# Tuning an antibody Fv against ribosomal protein bL27

The target is large ribosomal subunit protein bL27 from Phytoplasma australiense: ASKKGAGSTRNGRDSHSKRLGAKLSDGQIAKAGSIIYRQRGTKIYPGFNVGLGGDDTLFAKISGIIKYESKRGNRKKVSVYPQ

The starting Fv, numbered sequentially along each chain, is: VH: EVQLVESGGGLVQPGGSLRLSCAASGFTFSKYYMNWVRQAPGKGLEWVGEIQSGKKEPTTHYAESVKGRFTISRDDSKNSLYLQMNSLKTEDTAVYYCARFEFRLSGDRYHFYGLDPWGQGTTVTVSS VL: DIVMTQTPLSLSVTPGQPASISCKSSQSFLGSDGNIQFNWVLQKPGQSPQRLIYELSKRASGVPDRFSGSGSGTDFTLKISRVEAEDVGVYYCMQLSSGYTFGQGTKLEIK

Structure prediction before any mutation:
């Protein structure tokens, strides 16, 4: 047996629905490089100090405080501000 | 092998316009953020702006000194980055570099490798 | 905007001797683990800028281990343990936390 771990690793218990949405909430402190929000498409846009990965994942470019904010046209963005 | 080559520099009068291009090769251009950085004669480096990746309207950010006058765009099918410069001022005289912002997901977080590579630069002279 | 201030602006060093360049930011952008927002860039005479140090202290590929970066808070330092002739050029510190801002540059020359 290769690498097993115990048991039930391959019975499909990881759900893709648990991967989407906010990984860090408004007002939380992000570490630089941390994933903030996972999405398909740009439901939320990158604001200050936030980057957009190849799969539209939002990540912190710096350490700081997360703020979800309104943008023009009913769009939303998330920014990170230094403490 | 990884290369960036700028072009389109030249002499222009104040108030004029100019469009710079940056041709990329040796990497998957569409995955990376791209930057313009300039250097006035005898002076240091000054960031101009950044364009992120993305298929629709990639996010752009600009230095305050150029906001409203300069527009960064990209064409991923041509591996090309552009800088449209309008309402040029003598203070915009500089060598303009394009540079790739390198970042990667490793494990559960992104790591940032800075600006690499840089192009050779193209010279813009704004003079009456 | 975050202002990056380098000292000295010019440095003349005998080969084999150490060199040290200081960079101070006008605001802290390093939290407890925020040091990934700081870089050093080298521009050799007649060349384009090139990456030297990223994430505060990590050397770019091909950069000799005589170069080291460090810092905390608003104070950052680049050290060269033994300067060689190939090290001549202008060294810029750079922050990545709000746009990108460079220091004024430090010109390193050989005596």
């Amino acid at each position: 047996a290769s690498k097993k771990g115990a048991g039930s690793t391959r019975n499909g218990r990881d759900s893709h629905s648990k991967r989407l949405g906010a990984k860090l909430s408004d007002g939380q402190i992000a570490k630089a490089g941390s994933i903030i929000y996972r999405q398909r498409g740009t439901k939320i846009y990158p604001g200050f100090n936030v980057g957009l990965g190849g799969d539209d994942t939002l990540f912190a470019k710096i350490s700081g405080i997360i703020k979800y904010e309104s943008k023009r046209g009913n769009r939303k963005k998330v920014s990170v501000y230094p403490q | 092998e990884v290369q960036l080559v700028e072009s389109g520099g030249g002499l222009v009068q104040p108030g004029g316009s100019l469009r710079l291009s940056c041709a990329a090769s040796g990497f998957t251009f569409s995955k990376y953020y791209m930057n313009w950085v300039r250097q006035a004669p005898g002076k240091g480096l000054e960031w101009v702006g950044e364009i992120q990746s993305g298929k629709k309207e990639p996010t752009t950010h600009y230095a305050e000194s150029v906001k409203g006058r300069f527009t960064i765009s990209r064409d991923d099918s041509k591996n090309s980055l552009y800088l449209q410069m309008n309402s040029l001022k003598t203070e915009d005289t500089a060598v303009y570099y394009c540079a790739r912002f390198e970042f990667r997901l490793s494990g559960d977080r992104y790591h940032f490798y800075g600006l690499d590579p840089w192009g050779q630069g193209t010279t813009v002279t704004v003079s009456s | 905007d975050i202002v990056m201030t380098q000292t000295p602006l010019s440095l003349s060093v005998t080969p084999g001797q150490p060199a040290s360049i200081s960079c101070k930011s006008s605001q802290s952008f390093l939290g407890s683990d925020g040091n990934i927002q700081f870089n050093w860039v080298l521009q050799k005479p007649g060349q384009s800028p090139q990456r030297l140090i990223y994430e505060l202290s990590k050397r770019a590929s091909g950069v000799p281990d005589r170069f080291s970066g460090s810092g905390s808070g608003t104070d950052f330092t680049l050290k060269i343990s033994r300067v060689e002739a190939e090290d001549v050029g202008v060294y810029y510190c750079m922050q990545l936390s709000s746009g990108y801002t460079f220091g004024q540059g430090t010109k390193l020359e050989i005596k």

Every structure and every effect on binding described here comes from computation, not from experiment.

## Heavy Phe112Tyr

What does adding a hydroxyl through heavy Phe112Tyr do in CDR-H3? It is predicted to impair binding severely, so the starting design remains the incumbent. The phenylalanine rests against target Gly33, Phe59 and Lys61, whereas the tyrosine variant cannot be placed reliably. This site may lack the room or the hydrogen-bond partner that a hydroxyl needs.

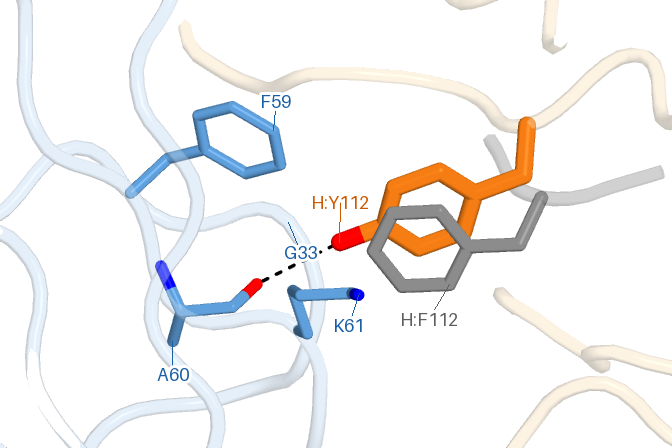
Heavy Phe112Tyr, with the old side chain gray, the new one orange and target Gly33, Phe59, Ala60 and Lys61 blue. These views use one predicted model apiece and draw its polar contacts as dashes; some don't hold up in repeat predictions, and the text doesn't count them.

## Heavy Gln52Glu

How does heavy Gln52Glu fare in CDR-H2? It comes out about level in the prediction and is not kept. Glutamine hydrogen-bonds to the backbone of target Val50, while glutamate forms a salt bridge with target Lys61. The pose shifts, bringing heavy Lys31 and Tyr32 against target Thr9 and breaking the hydrogen bond from light Asp33 to target Ser63. Gains and losses may cancel.

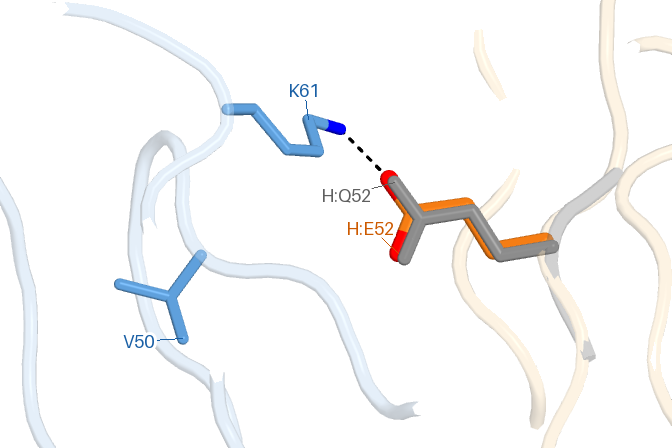
Heavy Gln52Glu near target Val50 and Lys61, with the old binder overlaid on the new pose.

## Heavy Thr59Ile

Does heavy Thr59Ile, a more hydrophobic choice in CDR-H2, matter? Predicted binding hardly changes, and threonine stays. Isoleucine settles against target Pro46, which threonine only grazes, and new contacts elsewhere include a salt bridge from heavy Lys55 to target Asp56. The contacts do not explain why no benefit follows.

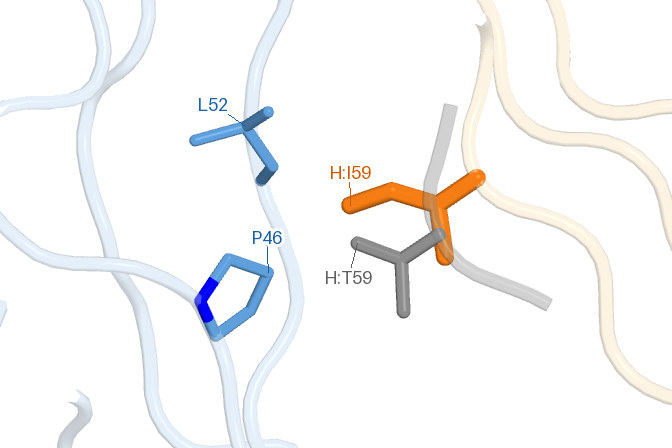
Heavy Thr59Ile beside target Pro46 and Leu52.

## Heavy Arg109Tyr

What happens when heavy Arg109Tyr trades a charge for a ring in CDR-H3? The variant comes out behind in the prediction and is dropped. Arginine hydrogen-bonds to the backbone of target Ala32, whereas tyrosine lies against target Gly33 and Ser34. A new salt bridge from heavy Asp108 to target Lys18 does not compensate, suggesting that this target loop prefers arginine's flexible hydrogen-bond donor.

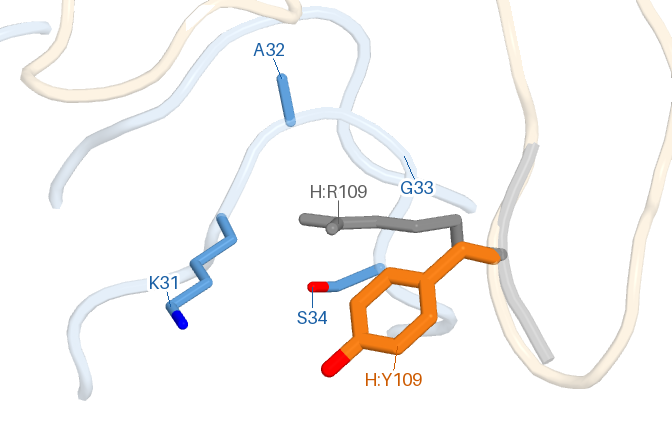
Heavy Arg109Tyr alongside target Lys31, Ala32, Gly33 and Ser34.

## Heavy Glu50Tyr/Asp108Val

What about removing acids from CDR-H2 and CDR-H3 with heavy Glu50Tyr/Asp108Val? The pair is predicted to impair binding greatly and is discarded. In the incumbent, heavy Glu50 forms a salt bridge with target Lys61, and heavy Asp108 only brushes target Ile35. The variant has no dependable pose. Losing the salt bridge is a plausible cause, but neither substitution is tested alone.

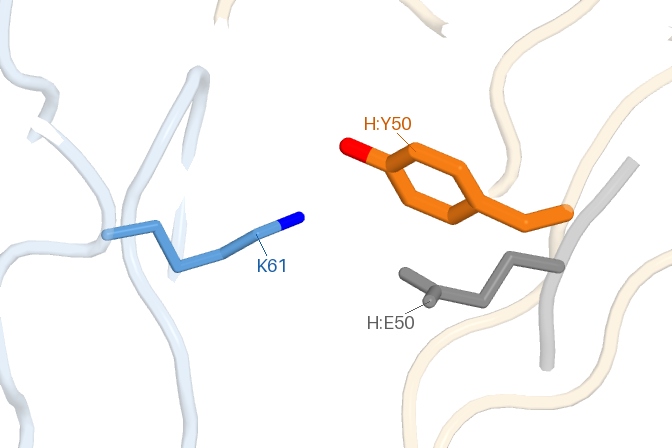
Heavy Glu50Tyr with target Lys61.

## Heavy Tyr110Pro

How does CDR-H3 respond to heavy Tyr110Pro? The variant falls far behind in the prediction, leaving the incumbent in place. Tyrosine lies across target Gly33, Ile35 and Phe59, and its backbone hydrogen-bonds to that of Gly33. With proline, no convincing complex emerges. Proline lacks both the aromatic ring and a backbone NH, and it restricts loop shape, any of which could matter.

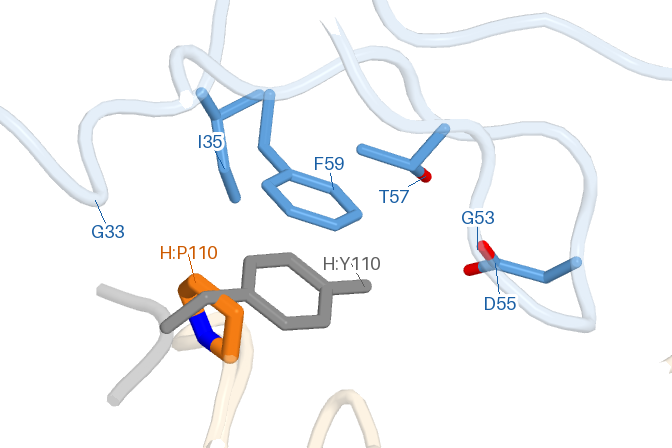
Heavy Tyr110Pro among target residues including Gly33, Ile35 and Phe59.

## Heavy Tyr33Trp

What does a larger ring, heavy Tyr33Trp, do in CDR-H1? It is predicted to improve binding, and the variant becomes the incumbent. Tyrosine touches target Gly51 and Leu52 and hydrogen-bonds to the latter's backbone. Tryptophan keeps Gly51 but exchanges Leu52 for target Phe59 and Lys61.

Elsewhere, heavy Phe103 reaches target Gly53 and heavy Arg109 meets target Lys31, while light Asp33 loses its hydrogen bond to target Ser63. The broad indole probably covers the target's strand surface well enough to outweigh the lost hydrogen bonds.

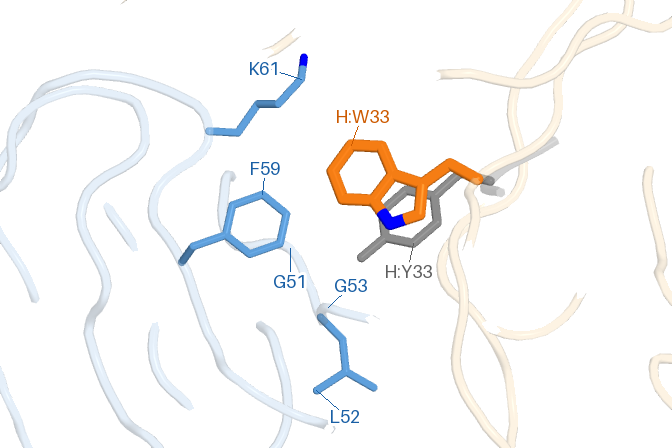
Heavy Tyr33Trp with target Gly51, Leu52, Gly53, Phe59 and Lys61.

## Heavy Phe103Ile

Where does heavy Phe103Ile, in CDR-H3, land against this incumbent? It comes out behind in the prediction and is set aside. Phenylalanine spans target Gly53 and Phe59, but isoleucine scarcely reaches Phe59, and heavy Leu105 loses touch with target Ile35. Although light Asp33 gains contacts, the short, branched side chain seems a poor substitute for a flat ring.

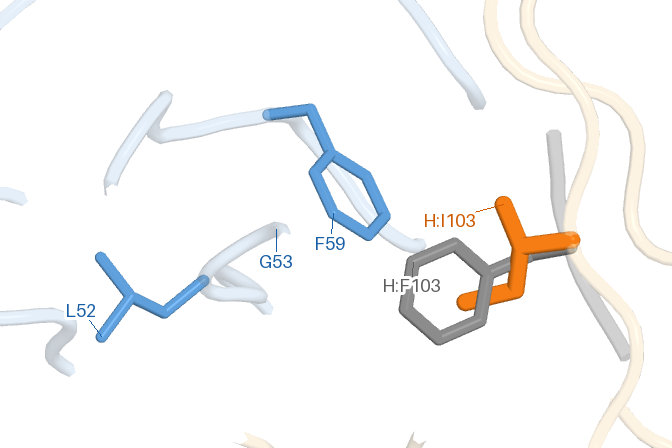
Heavy Phe103Ile near target Leu52, Gly53 and Phe59.

## Heavy Ser53Ile

What follows when heavy Ser53Ile adds bulk to CDR-H2? The substitution is predicted to impair binding, so serine stays. Its hydrogen bond to the backbone of target Leu52 gives way to nonpolar contact with target Leu52 and Gly53. The light chain gains contacts, but heavy Lys31, Phe103 and Arg109 lose theirs with target Gly54, Gly53 and Gly33, respectively. A small polar residue may let the heavy loops sit closer.

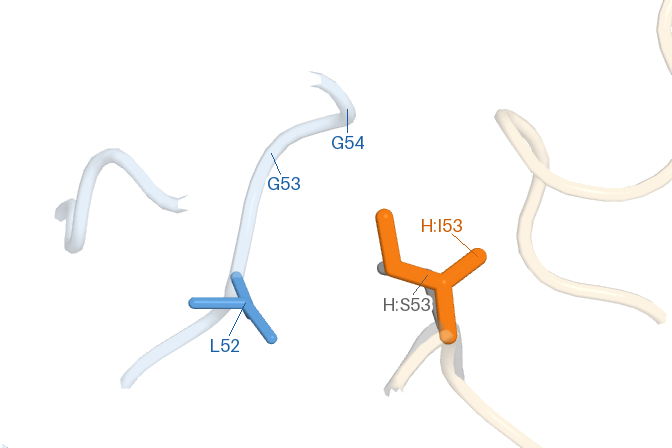
Heavy Ser53Ile beside target Leu52, Gly53 and Gly54.

## Heavy Tyr110Gln

How does heavy Tyr110Gln fare in CDR-H3? It trails far behind in the prediction and is dropped. The variant yields no trustworthy pose to compare with tyrosine's fit against target Gly33, Ile35 and Phe59. Unlike proline, glutamine retains an ordinary backbone, so the two results together point to the missing aromatic side chain.

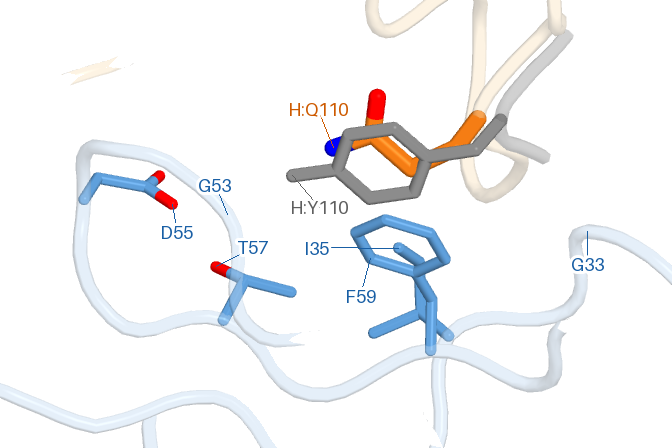
Heavy Tyr110Gln among target residues including Gly33, Ile35 and Phe59.

## Light Asn35Val/Gly99Leu

What does light Asn35Val/Gly99Leu bring to CDR-L1 and CDR-L3? The pair comes out slightly ahead in the prediction, and both substitutions join the incumbent. Light Asn35 hydrogen-bonds to the backbone of target Ala32, whereas valine nestles against that alanine. Light Gly99 has no consistent contact, and leucine just skims target Lys61. Added nonpolar contact may help, though neither substitution can be credited separately.

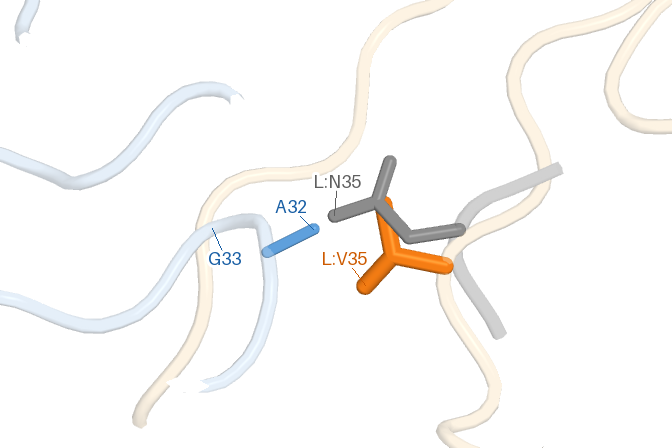
Light Asn35Val next to target Ala32 and Gly33.

## Heavy Gly107Asp

Does adding an acid to CDR-H3 with heavy Gly107Asp make a difference? Predicted binding is essentially unchanged, and glycine is retained. Neither residue engages the target steadily, which probably explains the indifference.

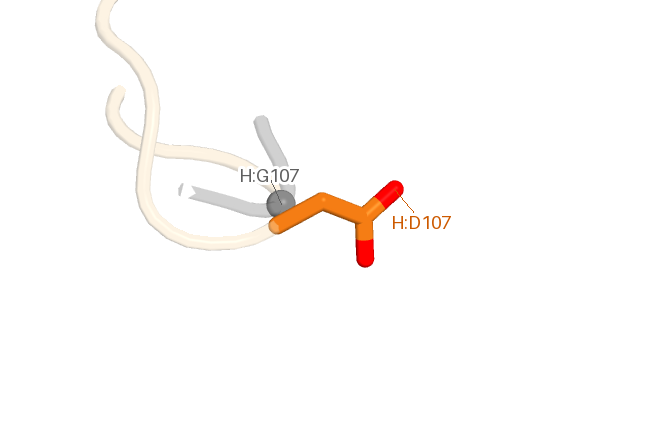
Heavy Gly107Asp, with no target residue close enough to be drawn.

## Heavy Lys31Glu

What does the charge reversal heavy Lys31Glu do in CDR-H1? It roughly ties with the incumbent in the prediction and is not adopted. Either side chain leans on target Gly54, suggesting that charge matters little here. Heavy Trp33 and Tyr110 gain contact with target Leu52 and Thr57, respectively, perhaps offsetting the hydrogen bonds to the target backbone that heavy Ser53 and Arg109 lose.

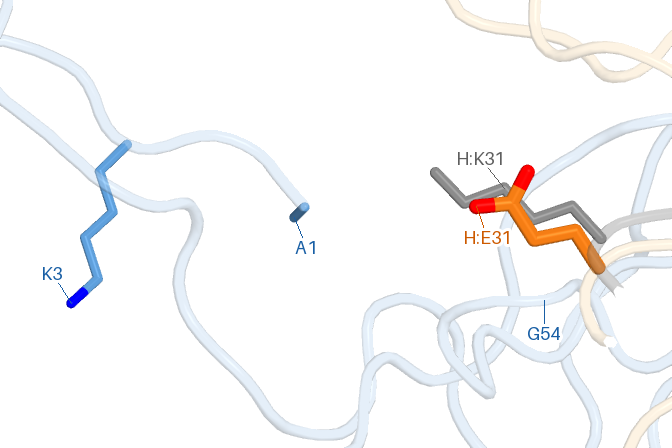
Heavy Lys31Glu with target Ala1, Lys3 and Gly54.

## Heavy Phe103Met

How does a flexible side chain do in CDR-H3, as heavy Phe103Met? It is predicted to impair binding slightly, so phenylalanine stays. Methionine holds on to target Phe59 but not Gly53. Heavy Trp33 and Phe112 lose contact with target Lys61, while heavy Asp108 gains a salt bridge to target Lys23 and a backbone hydrogen bond with target Ile35. Methionine's reach may make it a closer mimic of the ring than isoleucine is.

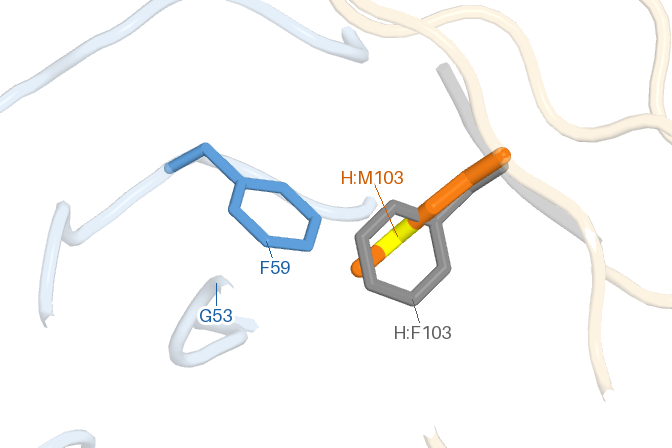
Heavy Phe103Met beside target Gly53 and Phe59.

## Heavy Lys56Asp

What comes of reversing a CDR-H2 charge with heavy Lys56Asp? The substitution is predicted to improve binding slightly and is carried forward. Lysine makes no lasting target contact, but aspartate hydrogen-bonds to target Tyr45, and light Gln37 gains a hydrogen bond to target Lys61. A carboxylate is a good acceptor for a tyrosine hydroxyl, and it may also suit the nearby positive charge of target Arg75.

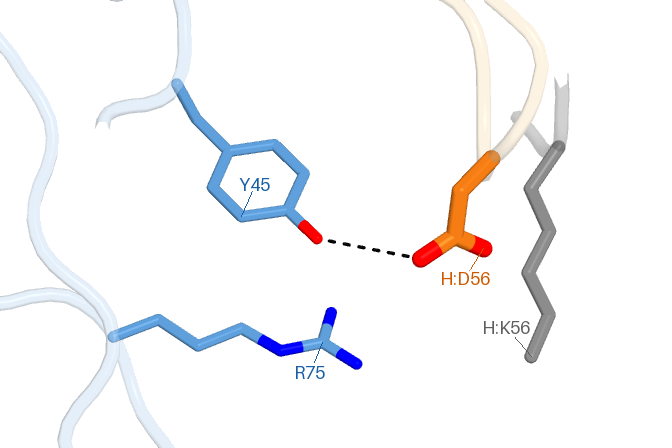
Heavy Lys56Asp near target Tyr45 and Arg75.

## The resulting Fv

The best design combines heavy Tyr33Trp/Lys56Asp with light Asn35Val/Gly99Leu. It comes out far ahead of the start in the prediction, with a confidently modelled interface.

Its sequence is: VH: EVQLVESGGGLVQPGGSLRLSCAASGFTFSKYWMNWVRQAPGKGLEWVGEIQSGKDEPTTHYAESVKGRFTISRDDSKNSLYLQMNSLKTEDTAVYYCARFEFRLSGDRYHFYGLDPWGQGTTVTVSS VL: DIVMTQTPLSLSVTPGQPASISCKSSQSFLGSDGVIQFNWVLQKPGQSPQRLIYELSKRASGVPDRFSGSGSGTDFTLKISRVEAEDVGVYYCMQLSSLYTFGQGTKLEIK

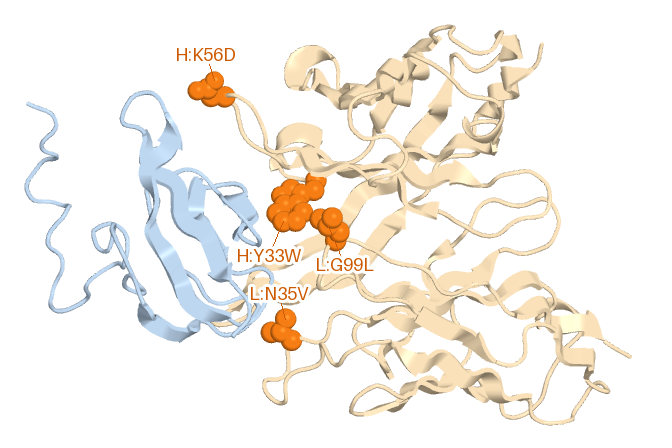
The whole final complex, with the target pale blue, the binder pale orange and side chains that differ from the start as orange spheres.

## What bL27 wants from a binder

The predictions favor aromatic rings over target Gly33, Ile35, Gly51, Gly53 and Phe59, probably because the glycines leave backbone open to flat side chains. Heavy Trp33, Phe103, Tyr110 and Phe112 form this core, and each touches target Phe59.

Around it, they favor hydrogen bonds to the target backbone from a small heavy Ser53 and a long heavy Arg109. Acids suit the edge, where heavy Asp56 meets target Tyr45 and heavy Glu57 pairs with target Arg75. Nonpolar light Val35 and Leu99 together add a small predicted benefit.

The predictions argue most strongly against removing the ring at heavy 110, adding a hydroxyl to heavy Phe112 and making the heavy Glu50Tyr/Asp108Val pair. They also disfavor isoleucine at heavy 53 or 103, tyrosine at heavy 109 and, mildly, methionine at heavy 103. Extra peripheral contacts alone do not guarantee better predicted binding.